# Varying a nanobody against a T9SS type A sorting domain

The target is a bacterial T9SS type A sorting domain-containing protein.

Target sequence: MRTTIQPSHNTTSIAGIYPNPFNSTTMLELNLAHSGYVQVTIVNVLGREVSRPVASWHQRGTQRLMIDADYLPAGIYFVRVVTGDGFSQVRKILLLP

Starting nanobody, numbered sequentially along the chain: QVQLVESGGGLVQAGGSLRLSCAASGATFIPDAMTWFRQAPGKEREFVAAVEDSSVVTTYLPSVKGRFTISRDNAKNTVYLQMSSLKPEDTAVYYCGGVHIITSPYPGLFKYWGQGTQVTVSS

The predicted pose of the binder on its target:
């Protein structure tokens, strides 16, 4: 019998980004463990920030945050998610023509 | 420790072709994206092309689209740039780069670059 630990409610995590690939708009599903600041940035392959779709305070819980990239050229991008509770992660997103 | 070595550069007449290769050594991972950049004397580094790890999405600098083709061979951890219809304006040092997502202990993007290979296109 293994010990079952369910830390998802106490730990901020990215549940997913869908659709991916996407045409113009995709959705970040974020499990936010603590209410606080959330920053979501889009970074290109040069490592330069090209968009900041989210930069505001959010309540704990499941947050569904729109990522609108309609004005960016089709290509390969990275989404950086940073939260006030110390969470920091990056995901690859693929913007179709 | 990842090292990128570009090859295939040289001198070519306008209208000619070259195939650049970039081999990675020391990597235990497949980069999330591989890129080509170029830099001419006195100019800023310019993005040329990128391909992601599944080769489904590629992107190109508009001025090279249709003339250059990026591809990658993940088994050899190698990226290629097939250049055709070369113009004097394509003269530059060409650099291969990689971008890899680090999830721990310090999450972020790991970027790394090669030493470059010279491409010179004479009129």
């Amino acid at each position: 019998m293994r010990t079952t630990i369910q830390p998802s409610h106490n730990t901020t995590s990215i549940a997913g980004i869908y659709p991916n690939p996407f045409n113009s708009t995709t959705m970040l599903e974020l499990n936010l463990a603590h209410s606080g600041y959330v920053q979501v940035t889009i970074v290109n392959v040069l490592g330069r920030e090209v968009s900041r779709p989210v930069a505001s305070w959010h309540q704990r819980g499941t947050q569904r945050l729109m990522i609108d990239a309609d004005y960016l050229p089709a290509g390969i991008y990275f989404v950086r998610v940073v939260t006030g509770d110390g969470f920091s992660q990056v995901r690859k997103i693929l913007l179709l023509p | 420790q990842v090292q990128l070595v570009e090859s295939g550069g040289g001198l070519v007449q306008a209208g000619g072709s070259l195939r650049l290769s970039c081999a990675a050594s020391g990597a235990t991972f497949i980069p999330d994206a591989m890129t080509w950049f170029r830099q001419a004397p006195g100019k800023e580094r310019e993005f040329v092309a990128a391909v992601e790890d599944s080769s489904v999405v590629t992107t190109y600098l508009p001025s090279v689209k249709g003339r250059f083709t990026i591809s990658r061979d993940n088994a050899k951890n190698t990226v290629y740039l097939q250049m055709s219809s070369l113009k004097p304006e394509d003269t530059a040092v060409y650099y291969c780069g990689g971008v890899h997502i680090i999830t721990s202990p310090y999450p972020g993007l790991f970027k790394y670059w090669g030493q470059g290979t010279q491409v010179t296109v004479s009129s």

The structures and effects described here come from computation, not measurement, and remain plausible but untested predictions.

## 1. Ile101Leu

Ile101Leu, in CDR3, is predicted to weaken binding greatly. The isoleucine lies against the target's Phe78, Val90, Arg91 and Lys92, whereas the leucine variant cannot be placed reliably on the target. The two side chains differ only in where they branch, so this site probably demands a particular shape as well as hydrophobicity. We keep the starting sequence as the working design.

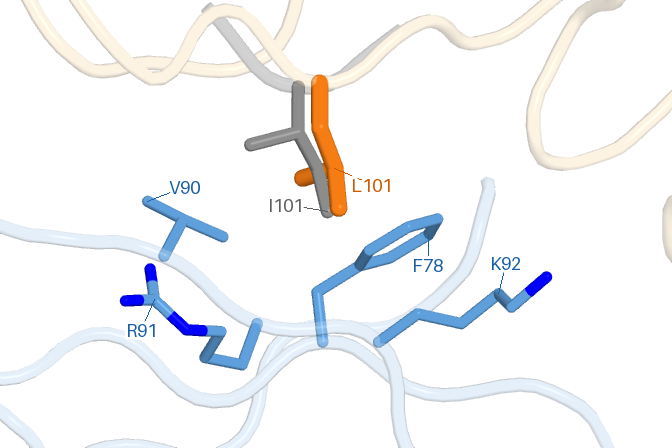
Ile101Leu beside target Phe78, Val90, Arg91 and Lys92, with the old side chain gray, the new one orange and target residues blue. These views use one predicted model apiece and draw its polar contacts as dashes; a bond that most other predictions lack is treated as absent in the text.

## 2. Ala33Val, Val57Phe and Leu109Trp

The variant combining Ala33Val, Val57Phe and Leu109Trp ranks worse. In CDR1, valine turns a glancing contact with target Phe78 into a firmer one. In CDR2, Phe57 keeps target Leu94 but exchanges Gly75 and Ile76 for Pro21. In CDR3, Trp109 retains target Val43 and Val90 but loses Phe78. The added bulk seems to displace useful contacts, though no one substitution can be blamed, and none is kept.

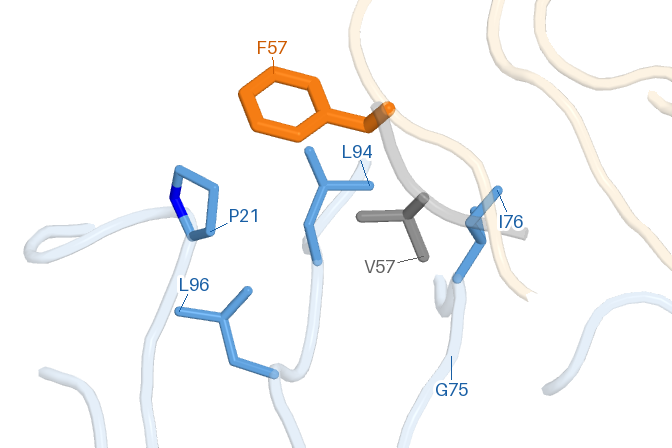
Val57Phe with target Pro21, Gly75, Ile76, Leu94 and Leu96.

## 3. Ala50Leu

With Ala50Leu in CDR2, computed binding drops sharply. The alanine's methyl group rests against target Val45, and with leucine there is no dependable binding arrangement. Leucine would suit that hydrophobic neighbor chemically, so lack of room is the likelier problem. Ala50 stays.

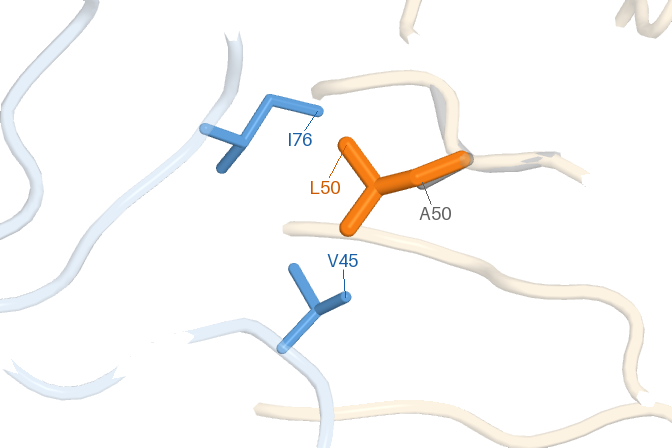
Ala50Leu, superimposed on the earlier complex, near target Val45 and Ile76.

## 4. Glu52Asp

Glu52Asp, also in CDR2, is predicted to strengthen binding. Glutamate touches target Ile76, Lys92 and Leu94 and forms a salt bridge with the lysine. Aspartate, a methylene shorter, keeps Ile76 and Leu94 but loses Lys92, while the nanobody's Val56 comes against Leu94. A lost salt bridge hardly explains a gain; perhaps the shorter side chain lets the loop settle better. This variant becomes the working design.

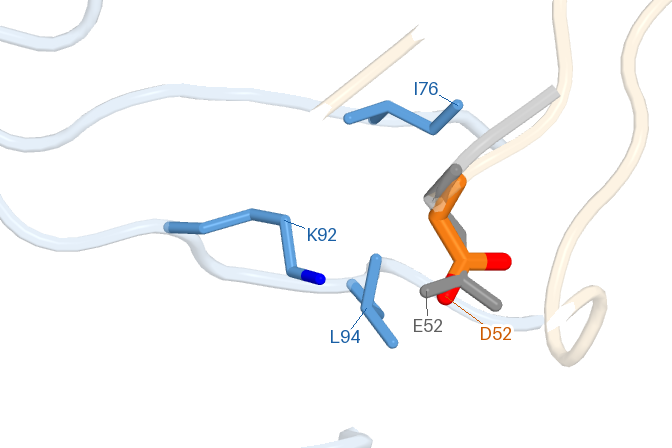
Glu52Asp among target Ile76, Lys92 and Leu94.

## 5. Ala50Arg, Gly108Phe and Lys111Ser

Ala50Arg, together with Gly108Phe and Lys111Ser in CDR3, is predicted to bind far more weakly. Beforehand, Ala50 only grazes target Ile76 and Gly108 grazes target Val90, while Lys111 meets target Gly47 and hydrogen-bonds to the backbone of Leu46. The variant has no reliable placement. Crowding at position 50 would fit the leucine result, but a ring replacing glycine or the shortening of residue 111 could also contribute. We discard all three.

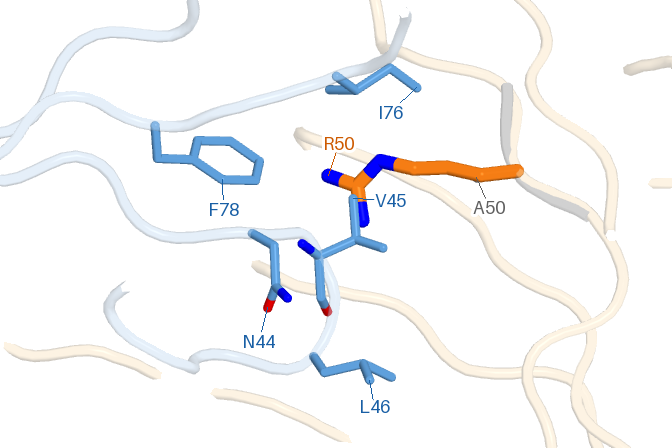
Ala50Arg, overlaid on the earlier complex, with target Asn44, Val45, Leu46, Ile76 and Phe78.

## 6. Asp52Met, Asp53Gly and Leu109Val

Combining Asp52Met, Asp53Gly and Leu109Val sends computed binding steeply down. In the working design, Asp52 contacts target Ile76 and Leu94, Asp53 makes a salt bridge with target Lys92, and Leu109 covers target Phe78 and Val90. The variant's position on the target is uncertain. It removes both CDR2 acids near the lysine and shortens a hydrophobic contact residue, and these effects cannot be separated. Nothing carries forward.

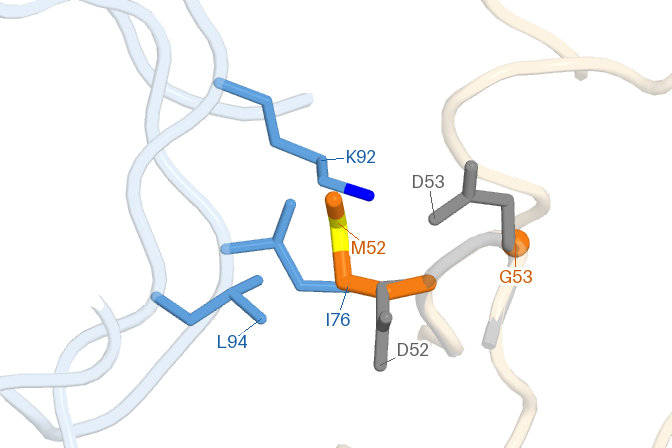
Asp52Met and Asp53Gly, superimposed on the earlier complex, near target Ile76, Lys92 and Leu94.

## 7. Ala33Val

On its own, Ala33Val ranks much worse. Alanine touches target Ile76, and valine extends that contact to Val45 and Phe78. Meanwhile the nanobody's Asp52 leaves Ile76 and Leu94, and its Val56 also leaves Leu94. The extra bulk in CDR1 appears to come at the expense of CDR2's fit, and the alanine is retained.

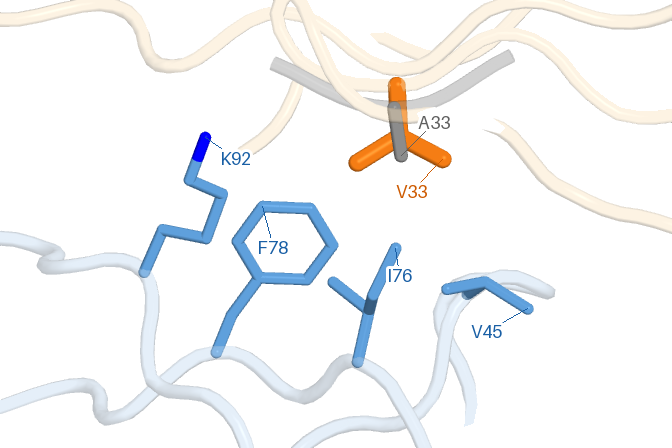
Ala33Val with target Val45, Ile76, Phe78 and Lys92.

## 8. Lys111Leu

The Lys111Leu variant is predicted to bind more tightly. Leucine gives up the lysine's hydrogen bond to the backbone of target Leu46, but nestles against that residue and keeps Gly47. Elsewhere, the nanobody's Asp52 regains contact with target Lys92. This target loop is largely nonpolar, so hydrophobic cover is probably worth more than a hydrogen bond from a flexible, charged side chain. Leu111 joins the working design.

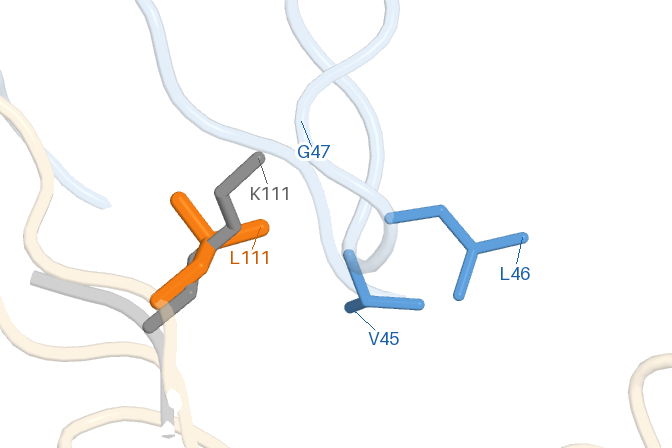
Lys111Leu beside target Val45, Leu46 and Gly47.

## 9. Val57Gln, Thr103Asn and Leu109Ala

Val57Gln, Thr103Asn and Leu109Ala together are predicted to weaken binding severely. Gln57 keeps target Ile76 and Leu94 but loses Gly75. In CDR3, Asn103 has no lasting contact where threonine made a backbone hydrogen bond to target Gln89. Ala109 reaches only target Gly47, leaving Val43, Phe78 and Val90.

The nanobody also moves: Ala33 switches from target Ile76 to Val45, Thr35 switches from Val45 to Leu46, and Asp52 loses Leu94. Losing the leucine's hydrophobic bulk is a plausible cause, though it is not isolated. The working design stands.

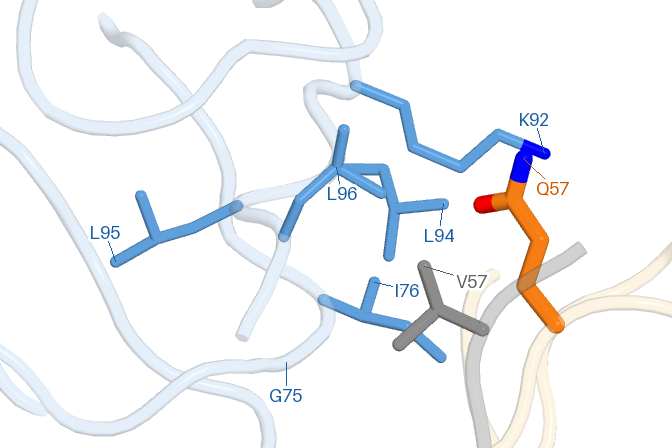
Val57Gln near target Gly75, Ile76, Lys92, Leu94, Leu95 and Leu96.

## 10. Asp53Thr, Val56Gly and Leu111Phe

Computed binding goes up with Asp53Thr, Val56Gly and Leu111Phe. Thr53 merely brushes target Lys92, with which aspartate formed a salt bridge, and Gly56 gives up target Leu94. Phe111 keeps target Leu46 and Gly47 and adds Val45.

Other nanobody residues adjust. Asp32 now touches Lys92, Ser54 hydrogen-bonds to it, and framework Arg45 gains a backbone hydrogen bond to target Arg48. Asp52 loses Leu94, and Val57 loses target Gly75 and Ile76. Broader cover of the nonpolar loop and new partners for the lysine may both help, but the credit belongs to the set. All three substitutions carry forward.

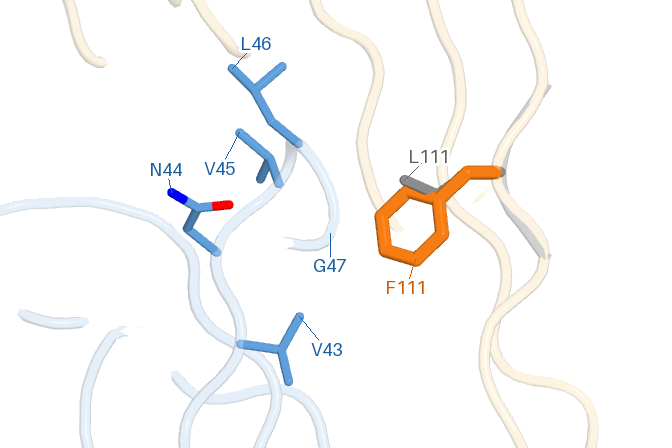
Leu111Phe alongside target Val43, Asn44, Val45, Leu46 and Gly47.

## 11. Ala33Val

In this new background, Ala33Val leaves computed binding essentially unchanged. Valine adds target Phe78 to Ile76, the nanobody's Thr103 makes a backbone hydrogen bond to target Gln89, and Phe111 reaches target Val43. Against that, Asp32 no longer lies against target Phe78 and Lys92, and Arg45 loses its bond to target Arg48. Gains and losses seem to cancel, so the cost of valine evidently depends on its surroundings. We keep alanine.

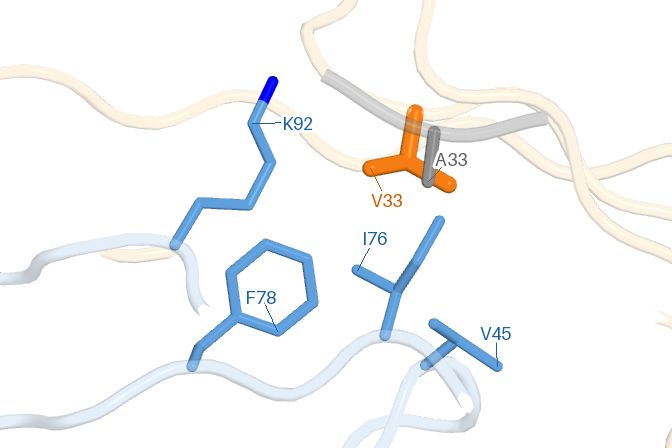
Ala33Val near target Val45, Ile76, Phe78 and Lys92.

## 12. Gly108Ala, Leu109Phe and Phe111Met

The CDR3 variant Gly108Ala, Leu109Phe and Phe111Met is predicted to bind more weakly. Ala108 loses glycine's faint contact with target Val90. Phe109 keeps target Phe78 and Val90 but trades Val43 for Arg80, and Met111 meets the same loop residues as phenylalanine. Elsewhere, the nanobody's Asp32, Val99 and Pro107 part from target Phe78, Val45 and Ser88, respectively. This suggests a generally looser fit that cannot be traced to one substitution, and the set is dropped.

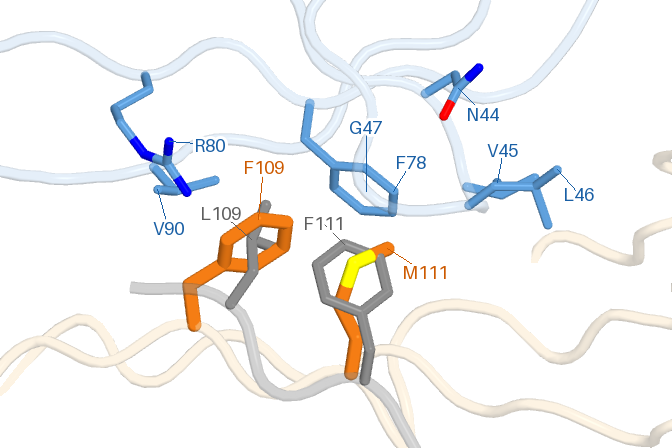
Phe111Met and Leu109Phe with target Asn44, Val45, Leu46, Gly47, Phe78, Arg80 and Val90.

## 13. Ala33Val, Asp52Gln and Pro107Asp

Ala33Val, Asp52Gln and Pro107Asp in combination rank far worse. Val33 still touches target Ile76. Gln52 keeps Ile76 and target Lys92, but offers a neutral hydrogen bond where Asp52 by now forms a salt bridge. In CDR3, Asp107 keeps target Gln89 and hydrogen-bonds to the backbones of Ser88 and Val90. The nanobody's Phe111 gains target Val43, while Asp32 loses Phe78 and Lys92, backbone hydrogen bond included.

Since Ala33Val alone is neutral here, suspicion falls on the lost charge, the loss of proline's rigidity, or the combination. None is adopted.

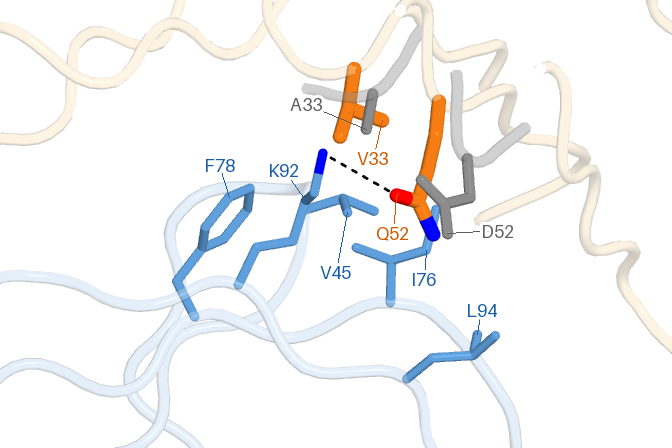
Asp52Gln and Ala33Val with target Val45, Ile76, Phe78, Lys92 and Leu94.

## 14. Ala33Met

Ala33Met is predicted to weaken binding markedly. Methionine spreads from target Ile76 to Val45 and Phe78, and the nanobody's Thr103 gains a backbone hydrogen bond to target Gln89. However, Asp32 no longer rests against Phe78 and Lys92, and Thr35 loses Val45. The longer side chain seems to win contacts by displacing its CDR1 neighbors. Ala33 remains.

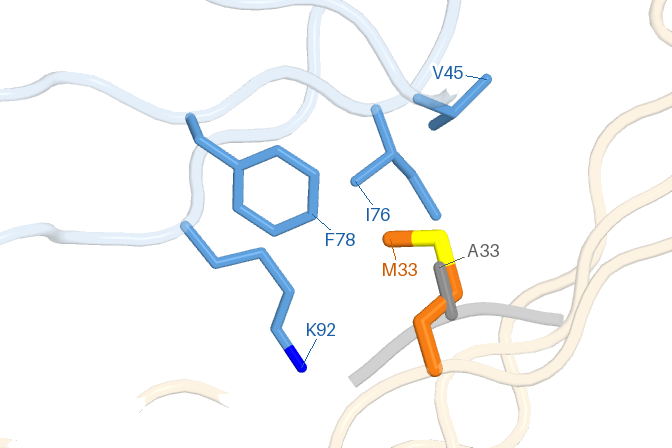
Ala33Met among target Val45, Ile76, Phe78 and Lys92.

## 15. Ala50Pro, Asp52Thr and Leu109Tyr

With Ala50Pro, Asp52Thr and Leu109Tyr, computed binding falls a long way. Originally, Ala50 skims target Val45 and Ile76, Asp52 touches Ile76 and pairs with target Lys92, and Leu109 spans target Val43, Phe78 and Val90. No trustworthy complex emerges for the variant. Proline could distort the backbone, threonine removes a charge, and tyrosine brings a bulky, polar-tipped ring to a nonpolar patch. Any could matter, and all are set aside.

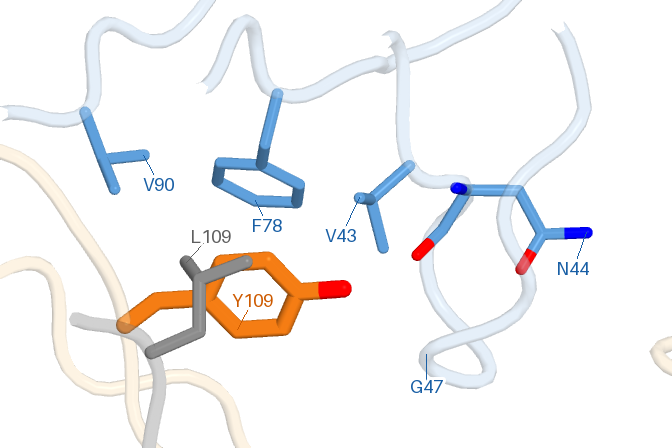
Leu109Tyr, overlaid on the earlier complex, near target Val43, Asn44, Gly47, Phe78 and Val90.

## 16. Asp32Glu

Asp32Glu, in CDR1, ranks about level with the working design. Both acids lie against target Phe78 and Lys92 and make a backbone hydrogen bond to the lysine. The longer glutamate adds a salt bridge with it, while the nanobody's Ile101 loses its Lys92 contact. With Asp52 already available to pair with that charge, another acid may add little. Asp32 stays.

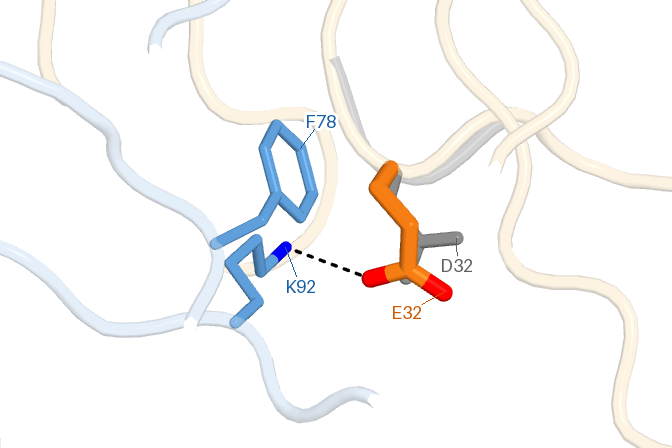
Asp32Glu beside target Phe78 and Lys92.

## 17. Ala33Lys

The Ala33Lys variant is predicted to bind much more weakly. Alanine sits against target Ile76, but with lysine the nanobody has no well-defined placement. A long, positive side chain probably suits neither this confined hydrophobic site nor the nearby target Lys92. It is not kept.

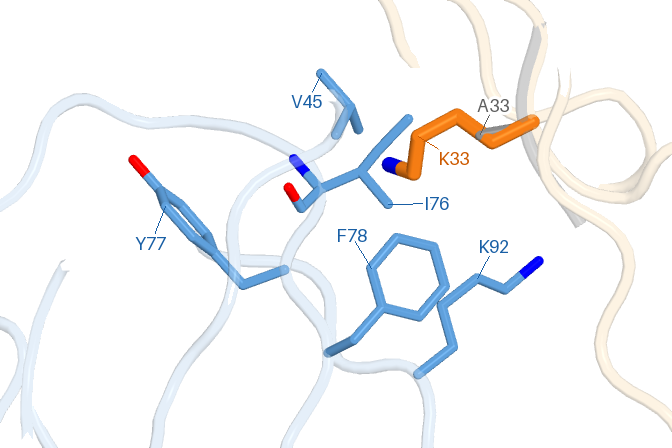
Ala33Lys, superimposed on the earlier complex, with target Val45, Ile76, Tyr77, Phe78 and Lys92.

## 18. Val57Ala

Val57Ala makes no appreciable difference to computed binding. Valine at this stage touches only target Leu94, and alanine preserves that contact, so the extra methyl groups appear to contribute little. The working design keeps Val57.

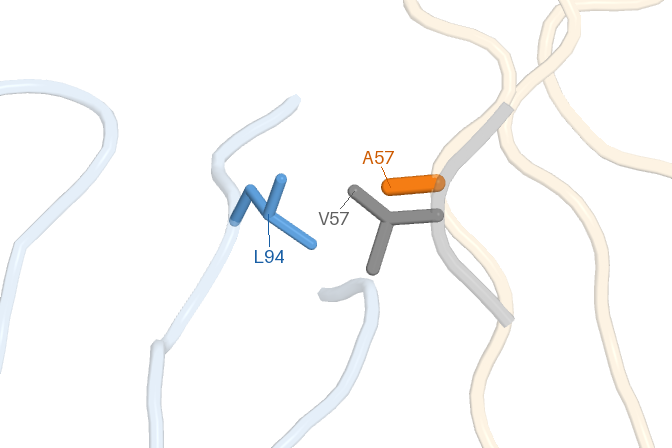
Val57Ala next to target Leu94.

## The best design and what the target favors

The best design is variant 10, which differs from the start by Glu52Asp, Asp53Thr, Val56Gly and Lys111Phe. It is predicted to bind far more tightly, and its interface is modelled with confidence.

Final sequence: QVQLVESGGGLVQAGGSLRLSCAASGATFIPDAMTWFRQAPGKEREFVAAVDTSSGVTTYLPSVKGRFTISRDNAKNTVYLQMSSLKPEDTAVYYCGGVHIITSPYPGLFFYWGQGTQVTVSS

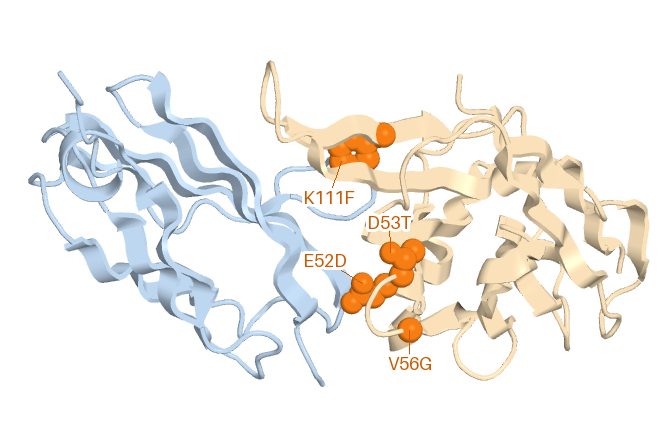
The final complex, with the target pale blue, the nanobody pale orange and side chains that differ from the start as orange spheres.

The predictions favor hydrophobic cover for the target's Val45–Gly47 loop, supplied by the nanobody's Phe37, Phe47, Val99 and Phe111, with Thr35 alongside. At position 111, leucine is preferred to lysine, and phenylalanine belongs to the best combination. On the strands around target Phe78 and Val90, shape appears to matter: Ile101 does not tolerate even leucine. Leu109 and Pro107 also seem worth keeping, although they were only replaced alongside other residues.

Target Lys92 is the polar focus. The favored arrangement has a short acid at nanobody position 52, with hydrogen bonds from Ser54 and the backbone of residue 32, where either acid serves. A salt bridge from position 53 is dispensable in that setting, and a small nonpolar residue at 57 suffices against target Leu94.

Above all, the predictions favor keeping nanobody positions 33 and 50 small where they face target Val45 and Ile76. Valine at 33 is neutral at best, while methionine or lysine there, and leucine at 50, are strongly disfavored. Avoid adding bulk that gains contacts of its own by pushing neighboring residues off the target.